# Substitutions in a nanobody against bacterial dihydrofolate reductase

The surface this nanobody covered on bacterial dihydrofolate reductase, an enzyme of folate metabolism, was built from helices and loops. It combined hydrophobic side chains with acidic and basic ones. Every structure and binding effect described here was computed, and none was measured.

Target sequence: MTKISLIAAMANGRVIGKDNDMPWHMPADLKHFKSVTLGKPVVMGRKTFDSIGRPLPGRQNIVITRNSEWQHEGVLTAHSTEQALSLLKDAPEIMIIGGGHIYEQFLPLASHLYLTFIDLDVEGDTRFPDWTEVADWQETERQAHDSDDKNPHQYQFVTLKRQSK

Starting nanobody: QVQLQESGGGLVEAGGSLRLSCLGSGLIESLDDIGWFRQAPGKEREFVASIDNIGGITNYADSVKGRFTISRDNAKNTVYLQMSSLKPEDTAVYYCAGTRYIKFSVWGQGTQVTVSS

The two are predicted to dock like this:
Amino acid sequence: MTKISLIAAMANGRVIGKDNDMPWHMPADLKHFKSVTLGKPVVMGRKTFDSIGRPLPGRQNIVITRNSEWQHEGVLTAHSTEQALSLLKDAPEIMIIGGGHIYEQFLPLASHLYLTFIDLDVEGDTRFPDWTEVADWQETERQAHDSDDKNPHQYQFVTLKRQSK
Amino acid sequence: QVQLQESGGGLVEAGGSLRLSCLGSGLIESLDDIGWFRQAPGKEREFVASIDNIGGITNYADSVKGRFTISRDNAKNTVYLQMSSLKPEDTAVYYCAGTRYIKFSVWGQGTQVTVSS
Repeated sequence: MTKISLIAAMANGRVIGKDNDMPWHMPADLKHFKSVTLGKPVVMGRKTFDSIGRPLPGRQNIVITRNSEWQHEGVLTAHSTEQALSLLKDAPEIMIIGGGHIYEQFLPLASHLYLTFIDLDVEGDTRFPDWTEVADWQETERQAHDSDDKNPHQYQFVTLKRQSK
Repeated sequence: QVQLQESGGGLVEAGGSLRLSCLGSGLIESLDDIGWFRQAPGKEREFVASIDNIGGITNYADSVKGRFTISRDNAKNTVYLQMSSLKPEDTAVYYCAGTRYIKFSVWGQGTQVTVSS
């Protein structure tokens, strides 16, 4: 059965972006993101892909867009959540990497959340959806870290698994 | 702040070679990936190549695979793009760019490469 996982880093208040950018610099989270996603299909919206600027290396890239004529070298295009899942039905796990609208579409279907909580107050125009309003979740892993010379904020890596009932 | 400055552009005959350099002011290690993009007249800017910080993972556009090589010298705060077997269609302004996280958000000013037939 294909595992549907969301992966996101957020500041306080579930802020994930401002002006199509992440309002922080946290190399430890990038390393975590690479570790969790490498070798797995990644699914994203077109705006997220445009800001990335190229397919993420070492991963199958799927972009969801309503534009039937949109295409890009190295990318599979889907025109709906349903089509993306159909294209990836044989994958053991698929990773939803954003943005906010795409997170909202996939959260009701997700079995796992890989969340990074960054202890930072920052203004944003995009937020991760409140997962507690969608389902009950069991925390299966938590790794807390202090700030350091390369990571200016405290952060936690948290894994949540959806409870059946 | 990190700033990127390209050099090494110029005029070269088809089939020739050119090496572009991207020098970072400050600590280039604060950028996770460094890449090259190019923009030909009347076209949108396109991805050329990138190199991962420390991990050595490289990526290339299909149009340059086998002809271009990206490399990184952290001791010199420099990323290189070695271009070989150049074609007139490689003519463009080449931009060095660096990522914060997975988005290219730090950009150089560009260097012109012109390949004559």

Residues are numbered sequentially along each chain, without an antibody numbering scheme. The binder's three variable loops are called CDR1, CDR2 and CDR3. Each variant was made from the best design so far and compared with it.

## Tyr101Asp

Tyr101Asp was predicted to be unfavorable for binding. The CDR3 tyrosine had rested against the target's Met22, Asp29, Leu30 and Phe33 and hydrogen-bonded to Asp29. With aspartate, the binder could not be placed reliably. Losing the ring and bringing a negative charge near Asp29 may both have hurt.

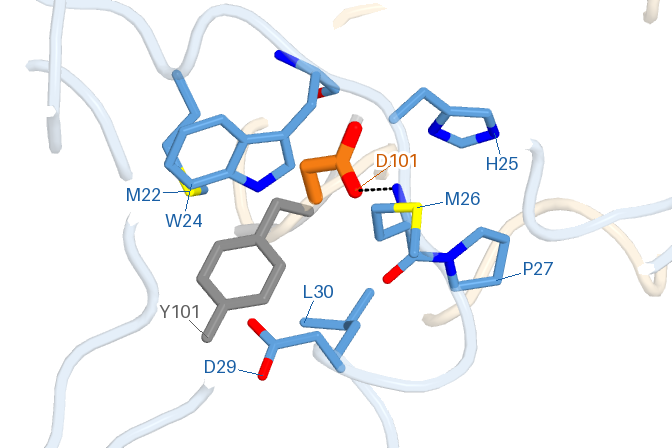
Tyr101Asp near the target's Met22, Asp29 and Leu30, with the old side chain gray, the new one orange and target residues blue. In every panel, a dashed line is a polar contact in that particular model; only those that persist from model to model count as bonds in the text.

## Phe104Trp

Carrying Phe104Trp, the nanobody was expected to bind far more weakly than the best design so far. This CDR3 phenylalanine had lain against the target's Arg54, whose long side chain can pair well with a ring. Tryptophan left the binding orientation uncertain, perhaps because its larger ring did not fit.

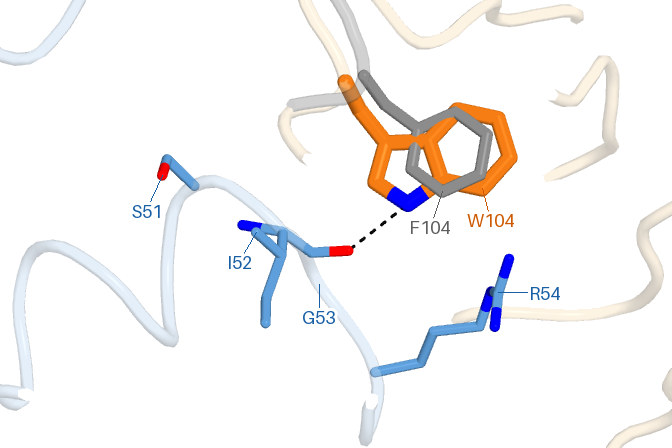
Phe104Trp beside the target's Ser51, Ile52, Gly53 and Arg54.

## Asp52Tyr

Against the target, Asp52Tyr made for a much worse predicted binder. The CDR2 aspartate had only grazed the target's Lys34, and no dependable complex emerged with tyrosine. A bulky, neutral ring may have been a poor replacement for a small acid near that positive charge.

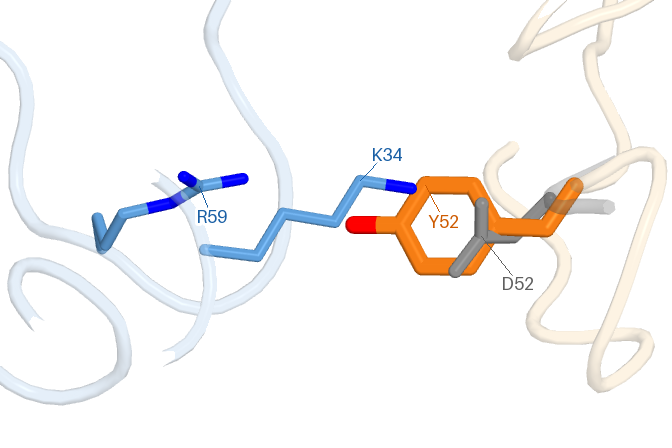
Asp52Tyr, laid onto the earlier design's pose, with the target's Lys34 and Arg59.

## Asp32Ser

The computed effect of Asp32Ser was unfavorable. In CDR1, the aspartate had leaned on the target's Leu30, whereas the serine variant had no well-defined position on the target. An acid is not an obvious partner for leucine, so this contact alone hardly explained the loss.

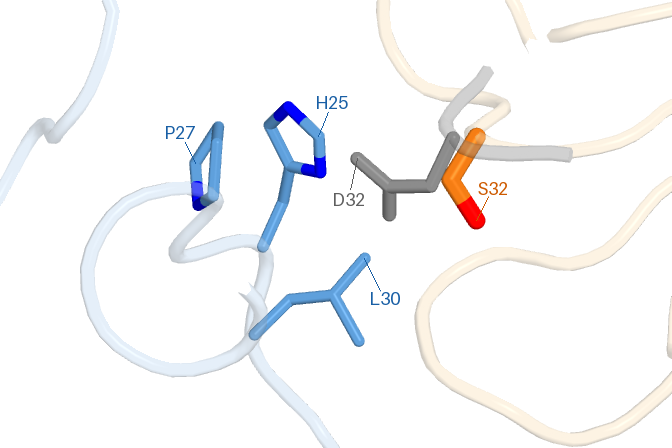
Asp32Ser near the target's His25, Pro27 and Leu30.

## Arg100Gln

With Arg100Gln, the nanobody was predicted to bind more weakly than the best design so far. This CDR3 arginine had made no consistent contact with the target, yet glutamine left the docking in doubt. Direct contacts offered no explanation, though the arginine might have mattered through its charge or the shape of the loop.

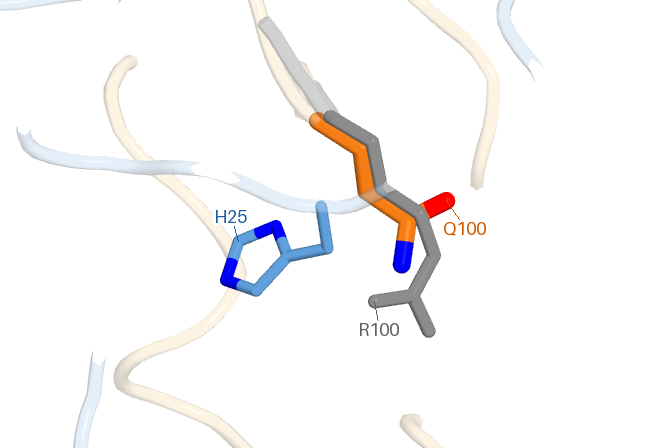
Arg100Gln with the target's His25.

## Phe104Val

Phe104Val made for a worse binder in the prediction. The ring that had met the target's Arg54 was gone, and the complex could not be modelled with confidence. Since both tryptophan and the smaller valine fared badly, the site seemed to suit phenylalanine's particular size and shape.

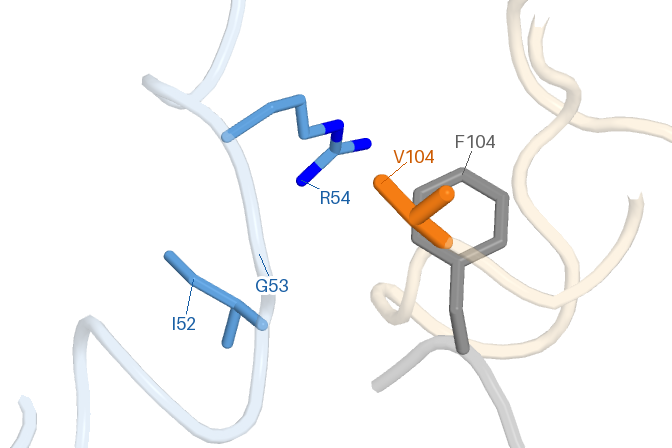
Phe104Val beside the target's Ile52, Gly53 and Arg54.

## Asp33Asn

Asp33Asn was computed to be strongly unfavorable. The CDR1 aspartate had formed salt bridges, pairings of opposite charges, with the target's Lys34 and Arg54. Asparagine gave no trustworthy binding arrangement. Because it is almost the same size but neutral, the missing charge was the likely cause.

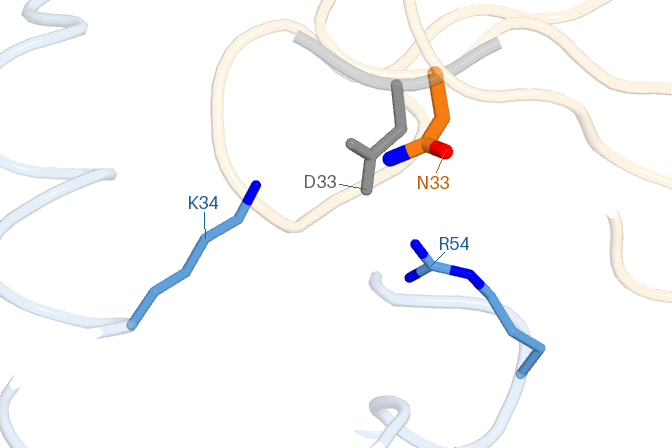
Asp33Asn with the target's Lys34 and Arg54.

## Asp52Glu

Carrying Asp52Glu, the nanobody was expected to bind more strongly than the best design so far, and the substitution was kept. Where aspartate had only brushed the target's Lys34, glutamate formed a salt bridge with it. The extra methylene group apparently brought the same negative charge within reach.

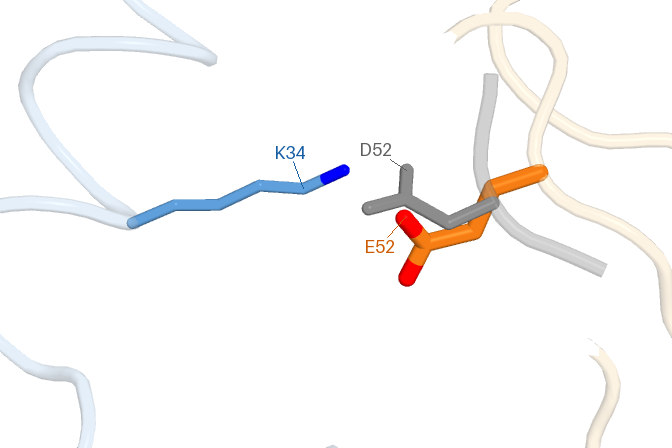
Asp52Glu with the target's Lys34.

## Ile102Phe and Lys103Leu

Together, Ile102Phe and Lys103Leu made for a far worse predicted binder. In CDR3, Ile102 had nestled against the target's Phe33, Ile52 and Leu56, with a backbone hydrogen bond to Arg54, while Lys103 had touched the target's Ser51. The variant found no convincing placement. Crowding by the ring or loss of the lysine's polar tip could have been responsible, but the effects could not be separated.

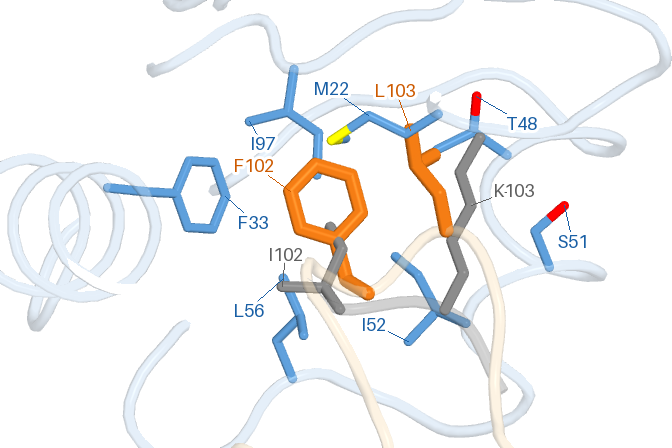
Ile102Phe and Lys103Leu near the target's Phe33, Ser51, Ile52 and Leu56.

## Ser50Leu and Asn59Tyr

The pairing of Ser50Leu and Asn59Tyr was predicted to be unfavorable. These CDR2 positions kept their partners, with residue 50 skimming the target's Arg54 and residue 59 resting on its Pro57. Elsewhere, the binder's Asp33 traded its salt bridge with Arg54 for one with Lys34, and the binder's framework residue Asp62 lost its packing and backbone hydrogen bond with the target's Glu73. The added bulk may have shifted the binder, though neither substitution could be singled out.

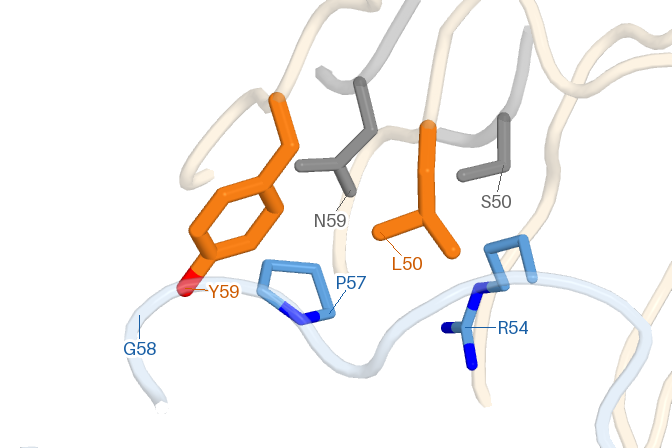
Ser50Leu and Asn59Tyr near the target's Arg54, Pro57 and Gly58.

## Asn59Val

With Asn59Val, the nanobody was expected to bind about as well as the best design so far, and the substitution was not kept. Valine sat against the target's Pro57 as asparagine had, suggesting that this contact needed no polar group. The backbone hydrogen bond from the binder's Ile102 to the target's Arg54 disappeared without an evident net cost.

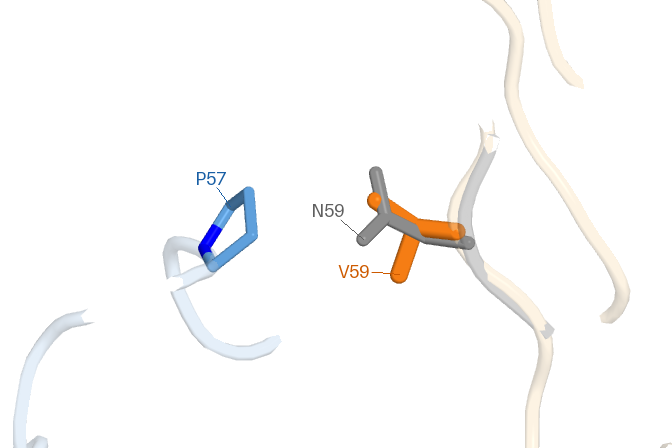
Asn59Val with the target's Pro57.

## Glu52Asp and Phe104Asn

Against the target, Glu52Asp with Phe104Asn made for a much worse modelled binder. The binder's Glu52 had paired with the target's Lys34. Its Phe104 had lain along Arg54 and, in this design, shared a hydrogen bond between backbones with the target's Ser51. The variant had no reliable orientation. Shortening the acid undid an earlier gain and removing the ring echoed an earlier loss, so both plausibly contributed.

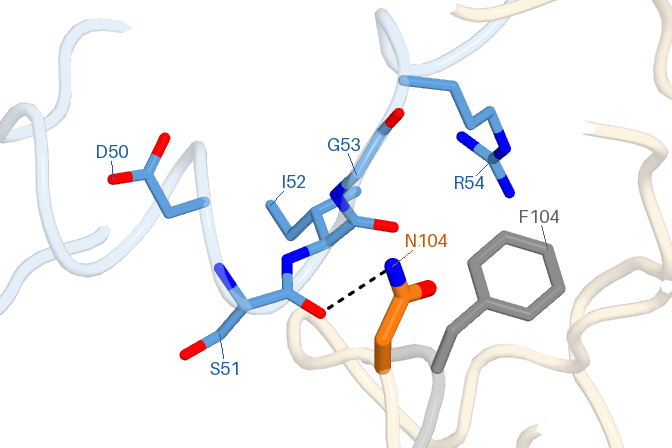
Phe104Asn beside the target's Ser51, Gly53 and Arg54.

## Asp33Glu and Ser105Leu

Asp33Glu with Ser105Leu was computed to be favorable, and both were carried forward. Glutamate preserved the salt bridge to the target's Arg54, while the CDR3 leucine pressed against the target's Asp21, which serine had scarcely reached. The binder's Asp32 gained a hydrogen bond to the target's His25, although its Asp62 and Ile102 lost their backbone hydrogen bonds to Glu73 and Arg54. A longer acid or fuller packing might have helped, but neither was tested alone.

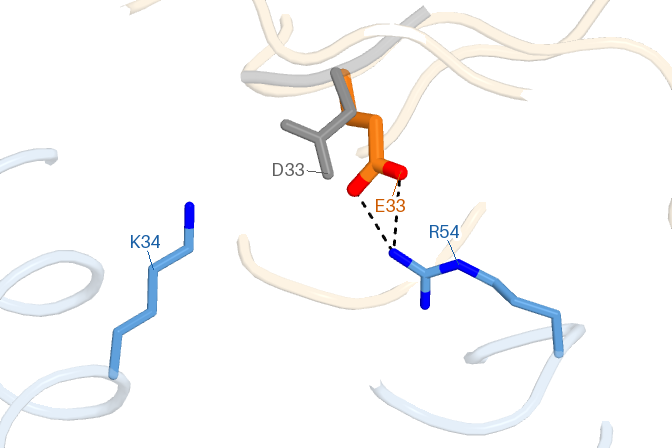
Asp33Glu with the target's Lys34 and Arg54.

## Ile102Leu

Carrying Ile102Leu, the nanobody was predicted to bind more weakly than the best design so far. Leucine kept contact with the target's Phe33 and Leu56 but exchanged Ile52 for Leu30, and it restored the backbone hydrogen bond to Arg54. Since the two residues differ only in branching, fit within this hydrophobic patch seemed to count for more than that bond.

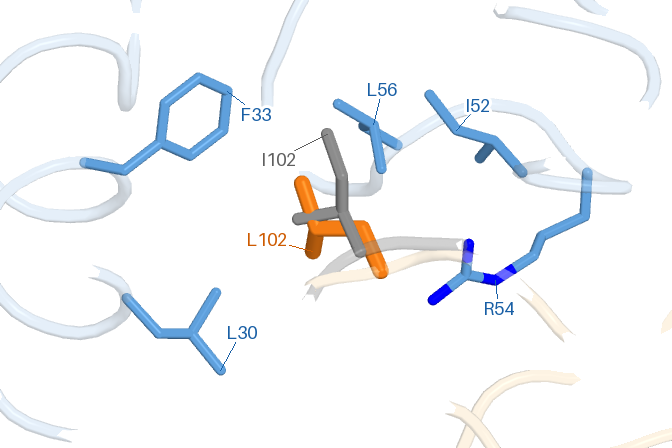
Ile102Leu among the target's Leu30, Phe33, Ile52, Arg54 and Leu56.

## Asp32Ile

Asp32Ile made for a far worse binder in the prediction. The aspartate had been touching the target's Leu30 and hydrogen-bonding to His25, and with isoleucine the placement became uncertain. A hydrophobic side chain might have looked suitable beside leucine. Taken with the serine result, however, this suggested that aspartate's charge or geometry mattered more.

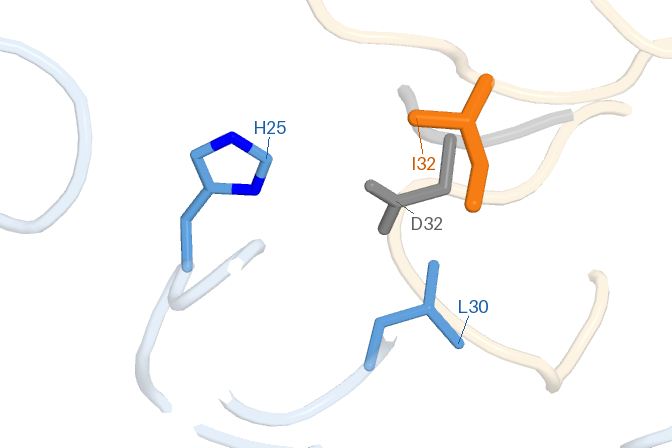
Asp32Ile near the target's His25 and Leu30.

## Asp32Tyr and Tyr101Gly

The computed effect of Asp32Tyr with Tyr101Gly was strongly unfavorable. The binder's new Tyr32 still met the target's Leu30 but lacked the hydrogen bond to His25. Gly101 made only glancing contact with Met22 and Leu30, giving up the ring's packing and its hydrogen bond to Asp29. Stripping out the tyrosine was a plausible cause, but position 32 had also proved sensitive.

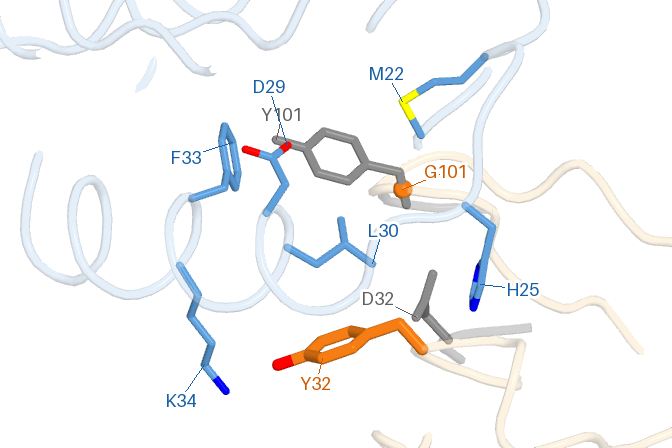
Asp32Tyr and Tyr101Gly near the target's Met22, His25, Asp29, Leu30 and Phe33.

## Ser30Arg

With Ser30Arg, the nanobody was expected to bind more strongly than the best design so far, and the substitution was kept. The CDR1 serine had made a backbone hydrogen bond with the target's His25, whereas arginine lay against that residue. The binder's Asp32 lost its own hydrogen bond to His25, but its Arg100 gained hydrogen bonds to the target's backbone at Met22 and Trp24. Part of the benefit may therefore have been indirect.

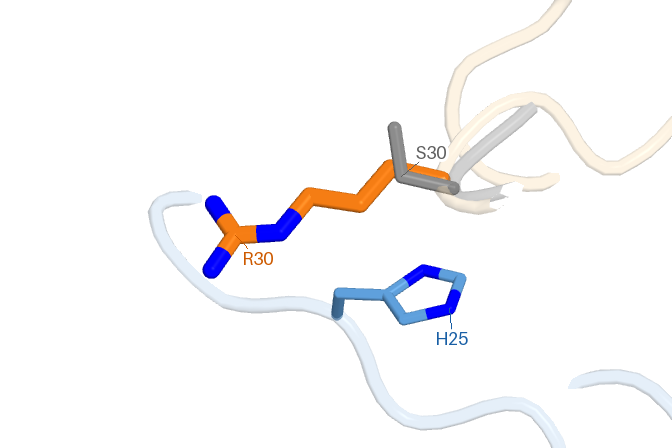
Ser30Arg with the target's His25.

## The final design and what the target favors

The best design overall carried Ser30Arg, Asp33Glu, Asp52Glu and Ser105Leu. It was predicted to bind far better than the starting nanobody, with a confidently modelled interface.

Final nanobody: QVQLQESGGGLVEAGGSLRLSCLGSGLIERLDEIGWFRQAPGKEREFVASIENIGGITNYADSVKGRFTISRDNAKNTVYLQMSSLKPEDTAVYYCAGTRYIKFLVWGQGTQVTVSS

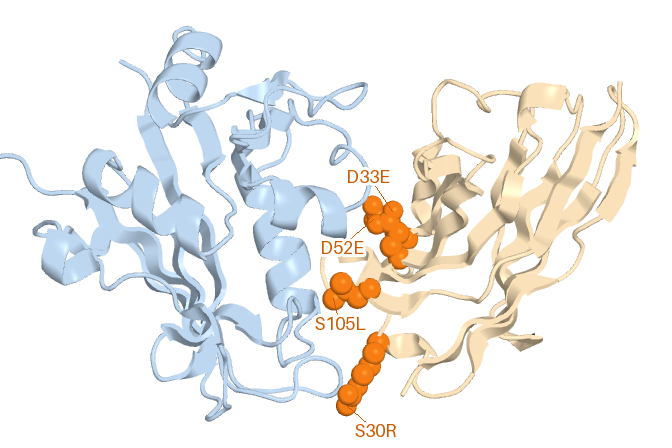
The whole final complex, with the target pale blue, the binder pale orange and side chains that differ from the start as orange spheres.

The predictions favored a closely fitted CDR3. The binder's Tyr101 supplied a ring for the target's Met22, Leu30 and Phe33 and a hydrogen bond to Asp29. Its Ile102 suited the patch of Phe33, Ile52 and Leu56, and its Phe104 suited Arg54.

Around this core, they favored acids facing the target's basic residues, with Glu52 reaching Lys34 and Glu33 pairing with Arg54. They also favored Asp32 beside the target's Leu30, Arg30 against its His25, and Arg100, which ended in a salt bridge with the target's Asp21. The binder's Leu105 touched Asp21 too, though its benefit was never separated from that of Glu33. Position 59 accepted either asparagine or valine.

The changes to avoid, according to the predictions, were removing the negative charge at binder positions 32, 33 or 52, neutralizing Arg100, replacing the ring at 101, altering the branching at 102, and making residue 104 larger or smaller.